The surface this nanobody covers on the divalent-cation tolerance protein CutA is made of two helical stretches and the loop that follows the second. The helices offer hydrophobic side chains flanked by charges, and the loop offers exposed backbone for hydrogen bonding. All structures and binding effects here come from computation, and experiments might show something different.

Target sequence: MTNFGVVYVTASSQAEAEMIADALVRDGLAACVSLFPIQSVYIWQQEICRESEWQLLVKTRQEQYPAIEAKVKILHSYTTPEIIFLPIVTGCPTYLEWMHTQTASSQP

Starting nanobody: QVQLVESGGGLVQPGGRLRLSCAASGFTFDIDVVQWYRQSPGTERELVAAIDLDTGITDYGDSVKGRFTISRDNAKTTVYLEMNSLKPEDTATYYCSAKNDYGKYWGRGTQVTVSS

Numbering runs sequentially along each chain, with no antibody scheme. At the start, binder V33 and A50 rest against target I74, and binder L47 against target M19 and L75. Binder Q35, K99 and K104 hydrogen-bond to the target backbone between K73 and Y78, while binder D59 and D62 pair with target K71 and R26, respectively. Mutations are always in the binder, and each mutant is compared with the reference, the best design so far.

We begin with I57M in CDR2, where the isoleucine only grazes target A70 and I74. The mutant is predicted to outperform the starting design and becomes the reference. Methionine settles against both residues, probably because its longer, flexible chain spans a gap that isoleucine leaves open.

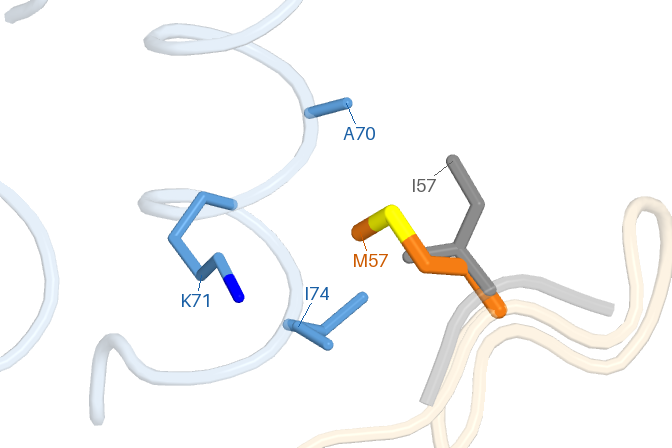
I57M beside target A70, K71 and I74, with the old side chain gray, the new one orange and target residues blue. These views use one predicted model apiece and draw its polar contacts as dashes; a bond that most other predictions lack is treated as absent in the text.

G103Q adds a side chain in CDR3, where glycine brushes target T79. This is likely an improvement, and we keep it. Glutamine makes no closer contact, but binder D101 gains a salt bridge to target K73 and a backbone hydrogen bond to T80, while binder D59 loses its packing against K71. Replacing a flexible glycine may reposition the loop.

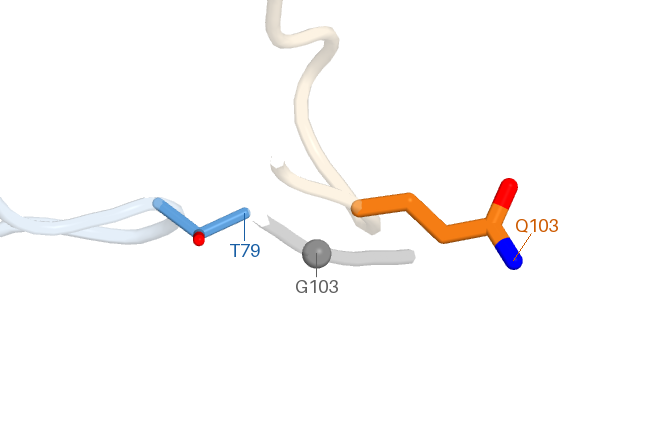
G103Q with target T79.

N100I replaces another CDR3 residue in faint contact with target T79. The prediction is no change, so N100 stays. Isoleucine finds no lasting partner. Binder K99 and Y102 pick up contacts with T79 while D101 loses both of its new ones, an apparently even trade.

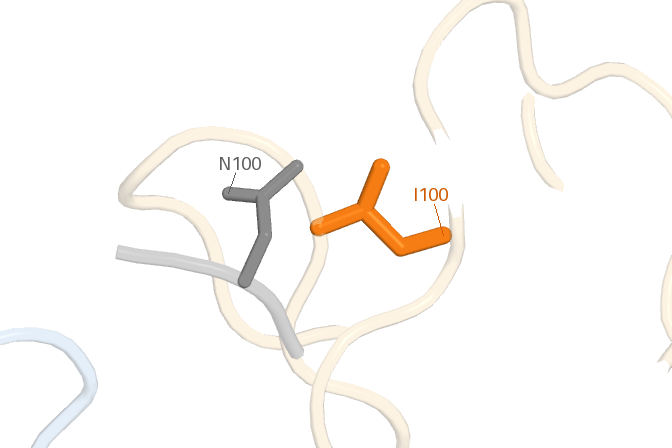
N100I, with no target residue near enough to draw.

Next come V34A, M57L and Q103V together. Binder V34 in CDR1 has no regular target contact, M57 lies against target A70 and I74, and Q103 skims T79. The modelled interaction is preserved, and the reference stands. Leucine covers the same pair of residues, suggesting that it can substitute for methionine, and binder D59 regains its packing against K71.

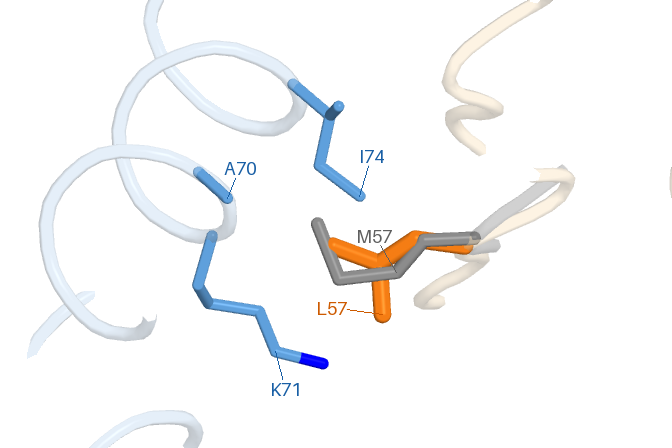
M57L with target A70, K71 and I74.

D59L is paired with Y102F. Binder D59 in CDR2 bridges to target K71 and touches L75, though it sits near the similarly charged D27; Y102 grazes T79. The pair seems to diminish predicted affinity greatly and is dropped. No reliable bound arrangement emerges. Losing the salt bridge is a plausible cause, but the missing tyrosine hydroxyl could also matter.

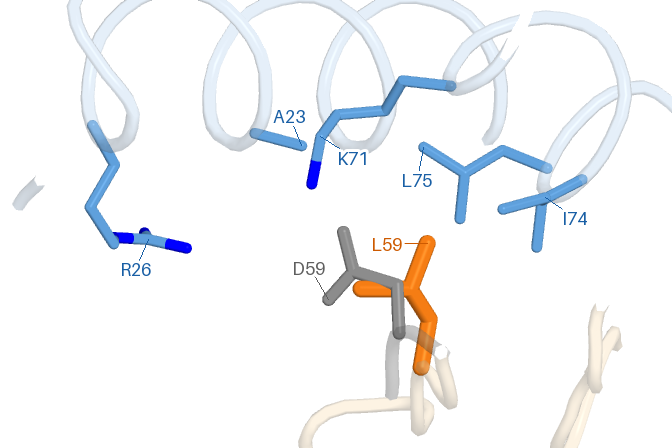
D59L among target A23, R26, K71, I74 and L75.

Q35K and D101G alter two polar contacts. Binder Q35 in CDR1 hydrogen-bonds to the backbone of target I74 and H76, and D101 engages K73 and T80. The computed consequence is a large loss, and neither is kept. The nanobody's placement becomes uncertain, perhaps because both sets of bonds are disturbed at once.

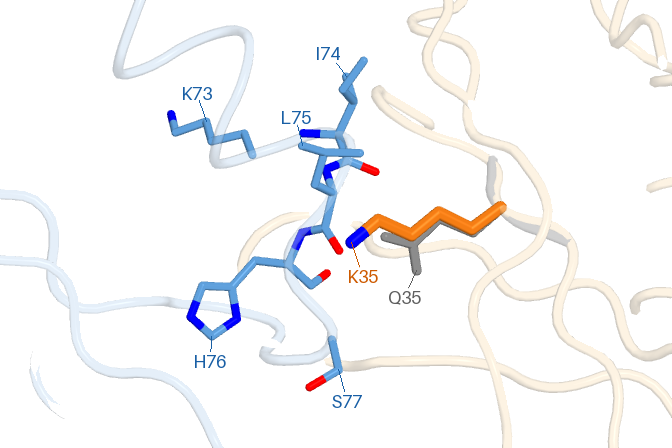
Q35K, laid onto the earlier design's pose, with target K73, I74, L75, H76 and S77.

Q35N, on its own, shortens the side chain that bonds to target I74 and H76 by one carbon. The mutant is predicted to fall far below the reference, so Q35 stays. Asparagine loses both hydrogen bonds and only brushes I74. The amide is still there, so reach appears to be what is missing.

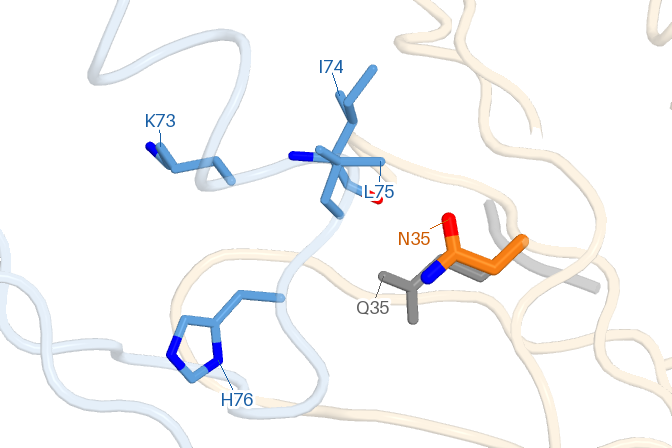
Q35N with target K73, I74, L75 and H76.

D52S and T58D move a negative charge along CDR2. Both original residues lightly touch target I74, and T58 also touches K71. The pair is likely an improvement and enters the reference. The contacts remain just as faint and do not explain the gain. Shifting an acid toward K71 may help electrostatically, but we cannot credit either mutation separately.

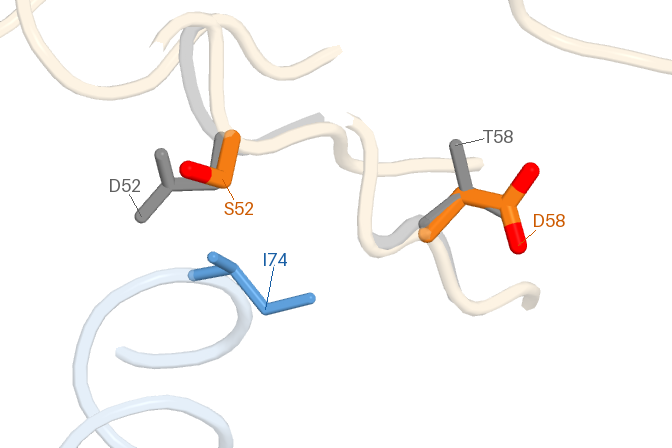
T58D and D52S with target I74.

D32K reverses a CDR1 charge that has no regular target partner, and comes with Q103V at the fringe of target T79. We expect no change in binding, and the reference is retained. The lysine finds no partner either, and valine stays as marginal as glutamine.

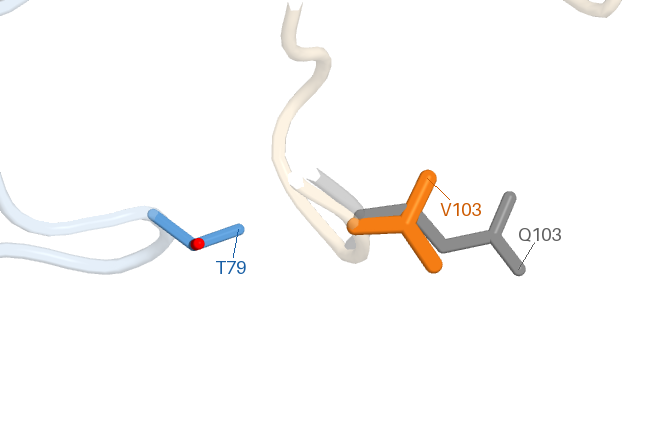
Q103V beside target T79.

V34A and Q103V now appear as a pair, the first away from the target and the second skimming target T79. Predicted binding holds level, and neither is adopted. Contacts are unchanged, consistent with neither side chain carrying much of the interface.

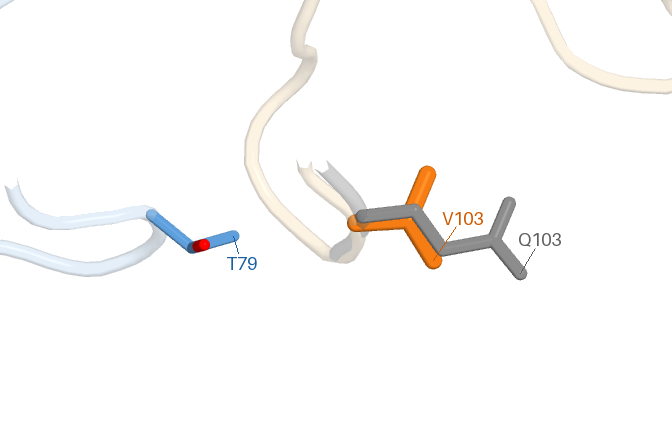
Q103V and nearby target T79.

D54E lengthens a CDR2 acid that makes no consistent contact. It seems to leave predicted affinity intact, and D54 remains. Even with an extra carbon, the side chain engages nothing on the target.

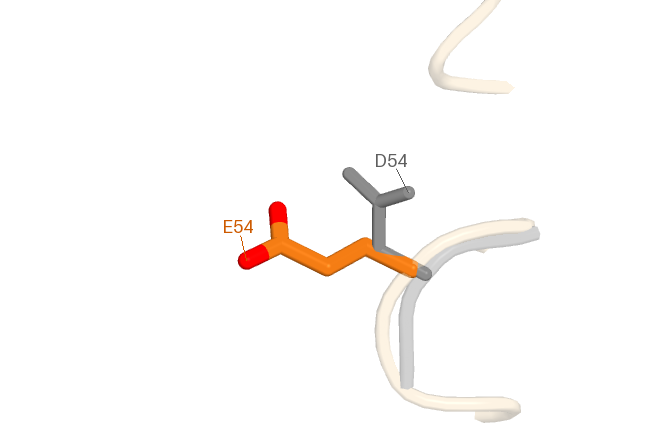
D54E, with no target residue within drawing range.

I31F enlarges a CDR1 residue lying off the interface, alongside Q103V near target T79. The computed result is no real difference, so the reference holds. The ring gains no target contact, and valine again only skims T79.

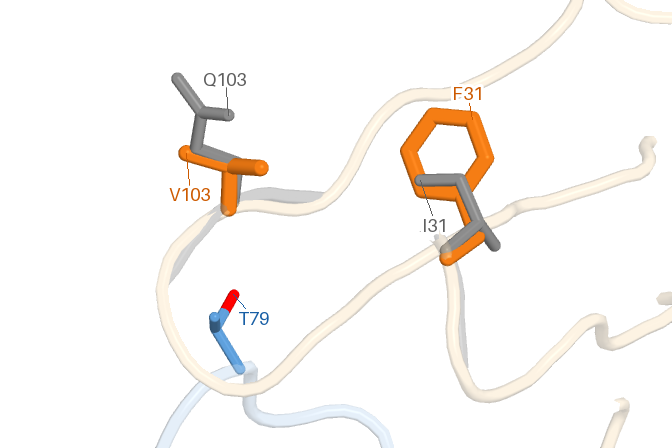
Q103V and I31F with target T79.

Q35L, K99V and D101R change three hydrogen-bonding positions. Binder Q35 bonds to the backbone of target I74 and H76, K99 in CDR3 to that of K73, H76 and Y78, and D101 engages K73 and T80. Predicted binding falls far short of the reference, and the mutant is discarded. It has no dependable docked position. Leucine and valine side chains cannot hydrogen-bond, and arginine may repel K73, but their shares cannot be separated.

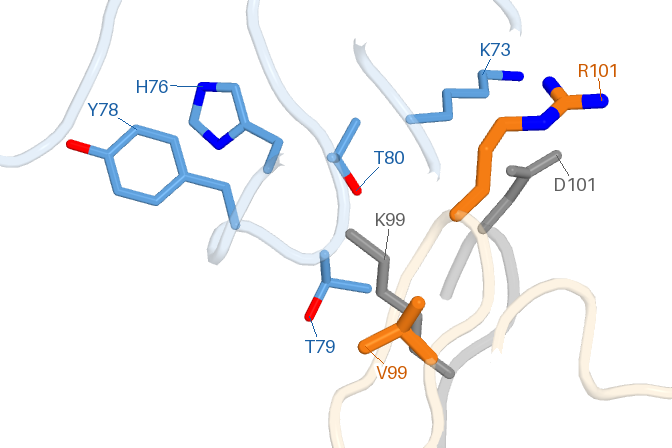
K99V and D101R, laid onto the earlier design's pose, with target K73, H76, Y78, T79 and T80.

I31F, D32K and V34A combine three CDR1 positions, none in regular contact with the target. This is likely an improvement, and all three are carried forward. The new residues make no lasting contact either, so any effect is presumably indirect, perhaps through loop shape. Each appeared earlier in a neutral mutant containing Q103V, which shows how hard combinations are to anticipate.

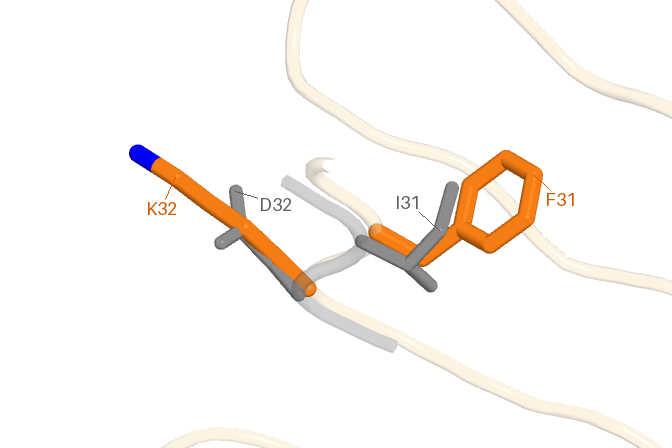
I31F and D32K, with no target residue close enough to show.

V33I joins M57L and Q103V. Binder V33 rests against target I74, M57 now covers A70, K71 and I74, and Q103 skims T79. Binding is likely unchanged, and we keep the reference. Isoleucine extends to K73 while leucine gives up K71, so the changes may offset each other.

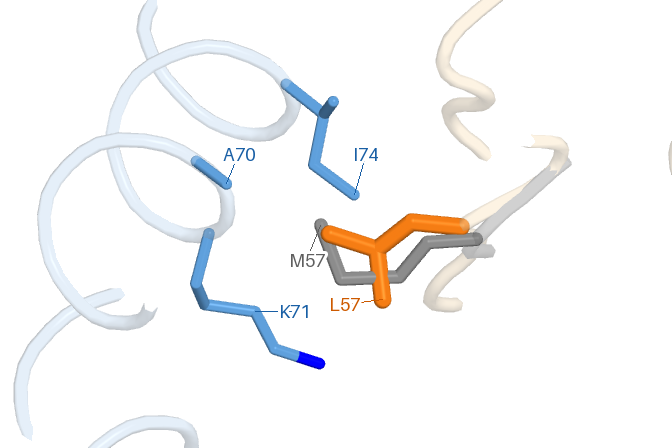
M57L next to target A70, K71 and I74.

D59Q and N100D remove one acid and add another. Binder D59 by now bridges to both target R26 and K71, while N100 grazes T79. The modelled interaction is badly undermined, and both mutations are rejected. Glutamine hydrogen-bonds to K71 and lies against it and L75, but forms no salt bridge; D100 stays peripheral. Together with the D59L mutant, this suggests that the charge matters, although neither mutant changes position 59 alone.

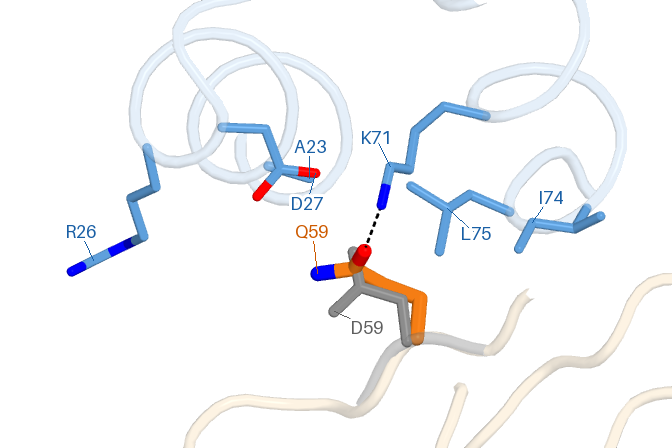
D59Q among target A23, R26, D27, K71, I74 and L75.

I51F enlarges a CDR2 residue in slight contact with target I74. It seems to diminish predicted affinity, so I51 stays. The ring comes no closer, and binder K104 gains packing against target S77, so contacts do not explain the loss. The added bulk may disturb the nanobody's own packing.

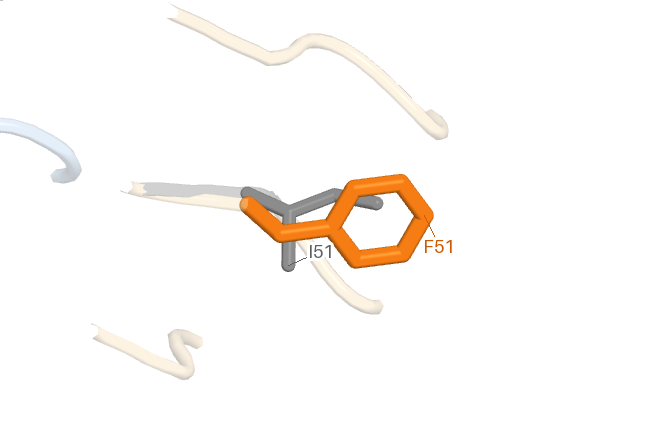
I51F, with no target residue near enough to appear.

F31L, M57V and Q103R come together. Binder F31 lies off the interface, M57 covers target A70, K71 and I74, and Q103 skims T79. The computed consequence is a large loss, and none is retained. Valine only brushes I74, while the other two positions gain no contacts. A side chain too short at 57 is the likeliest explanation, though this mutant does not isolate it.

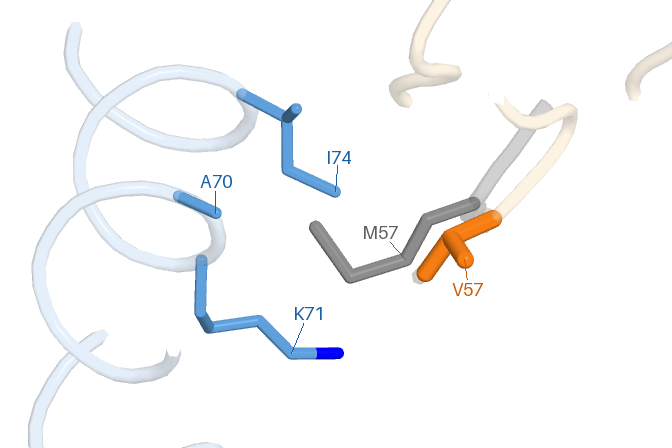
M57V with target A70, K71 and I74.

V33I, S52N and D58T surround target I74: binder V33 rests against it, S52 grazes it, and D58 grazes both it and K71. The mutant is predicted to underperform the reference and is set aside. I33 again reaches K73, positions 52 and 58 remain marginal, and binder M57 loses K71. Since V33I was tolerated in an earlier combination, suspicion falls on the two CDR2 mutations.

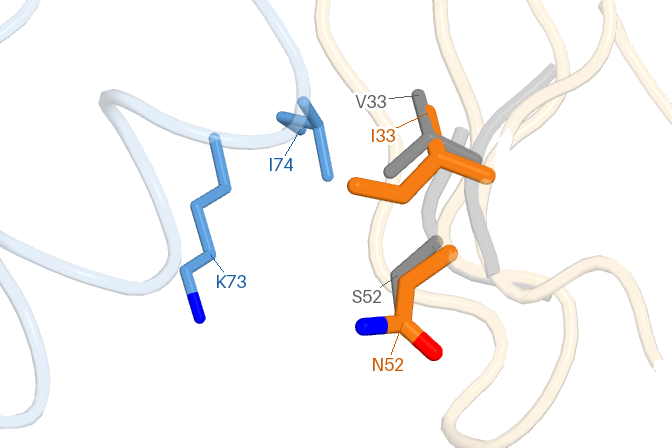
V33I and S52N with target K73 and I74.

The best design overall carries I31F, D32K, V34A, D52S, M57 in place of I57, T58D and G103Q. It is predicted to bind far better than the start, with a confidently modelled interface.

Final nanobody: QVQLVESGGGLVQPGGRLRLSCAASGFTFDFKVAQWYRQSPGTERELVAAISLDTGMDDYGDSVKGRFTISRDNAKTTVYLEMNSLKPEDTATYYCSAKNDYQKYWGRGTQVTVSS

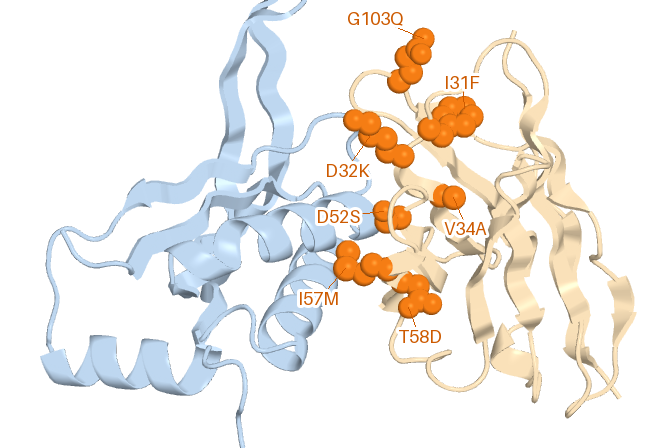
The whole final complex, with the target pale blue, the binder pale orange and side chains that differ from the start as orange spheres.

The predictions favor a binder that combines hydrophobic cover of the helices with hydrogen bonds to the adjoining backbone. Binder V33, A50 and M57 gather around target I74, and L47 covers M19 and L75. Position 57 appears to want a nonpolar side chain with reach, methionine or perhaps leucine, rather than isoleucine or valine. The clearest requirement is glutamine at 35, long enough to bond to target I74 and H76. Binder K99, D101 and K104 supply further hydrogen bonds along the target backbone from K73 to T80, though none is tested alone.

The predictions also favor an acid at binder 59, between target R26 and K71, with D62 also pairing with R26. Serine at 52 with aspartate at 58, and the combination of F31, K32 and A34, are preferred despite little direct contact. Position 54 accepts either acid, and 103 appears to accept glutamine or valine. The changes to avoid are shortening or replacing Q35, neutralizing D59, putting a short branched residue at 57, adding aromatic bulk at 51, and removing several backbone-binding side chains at once.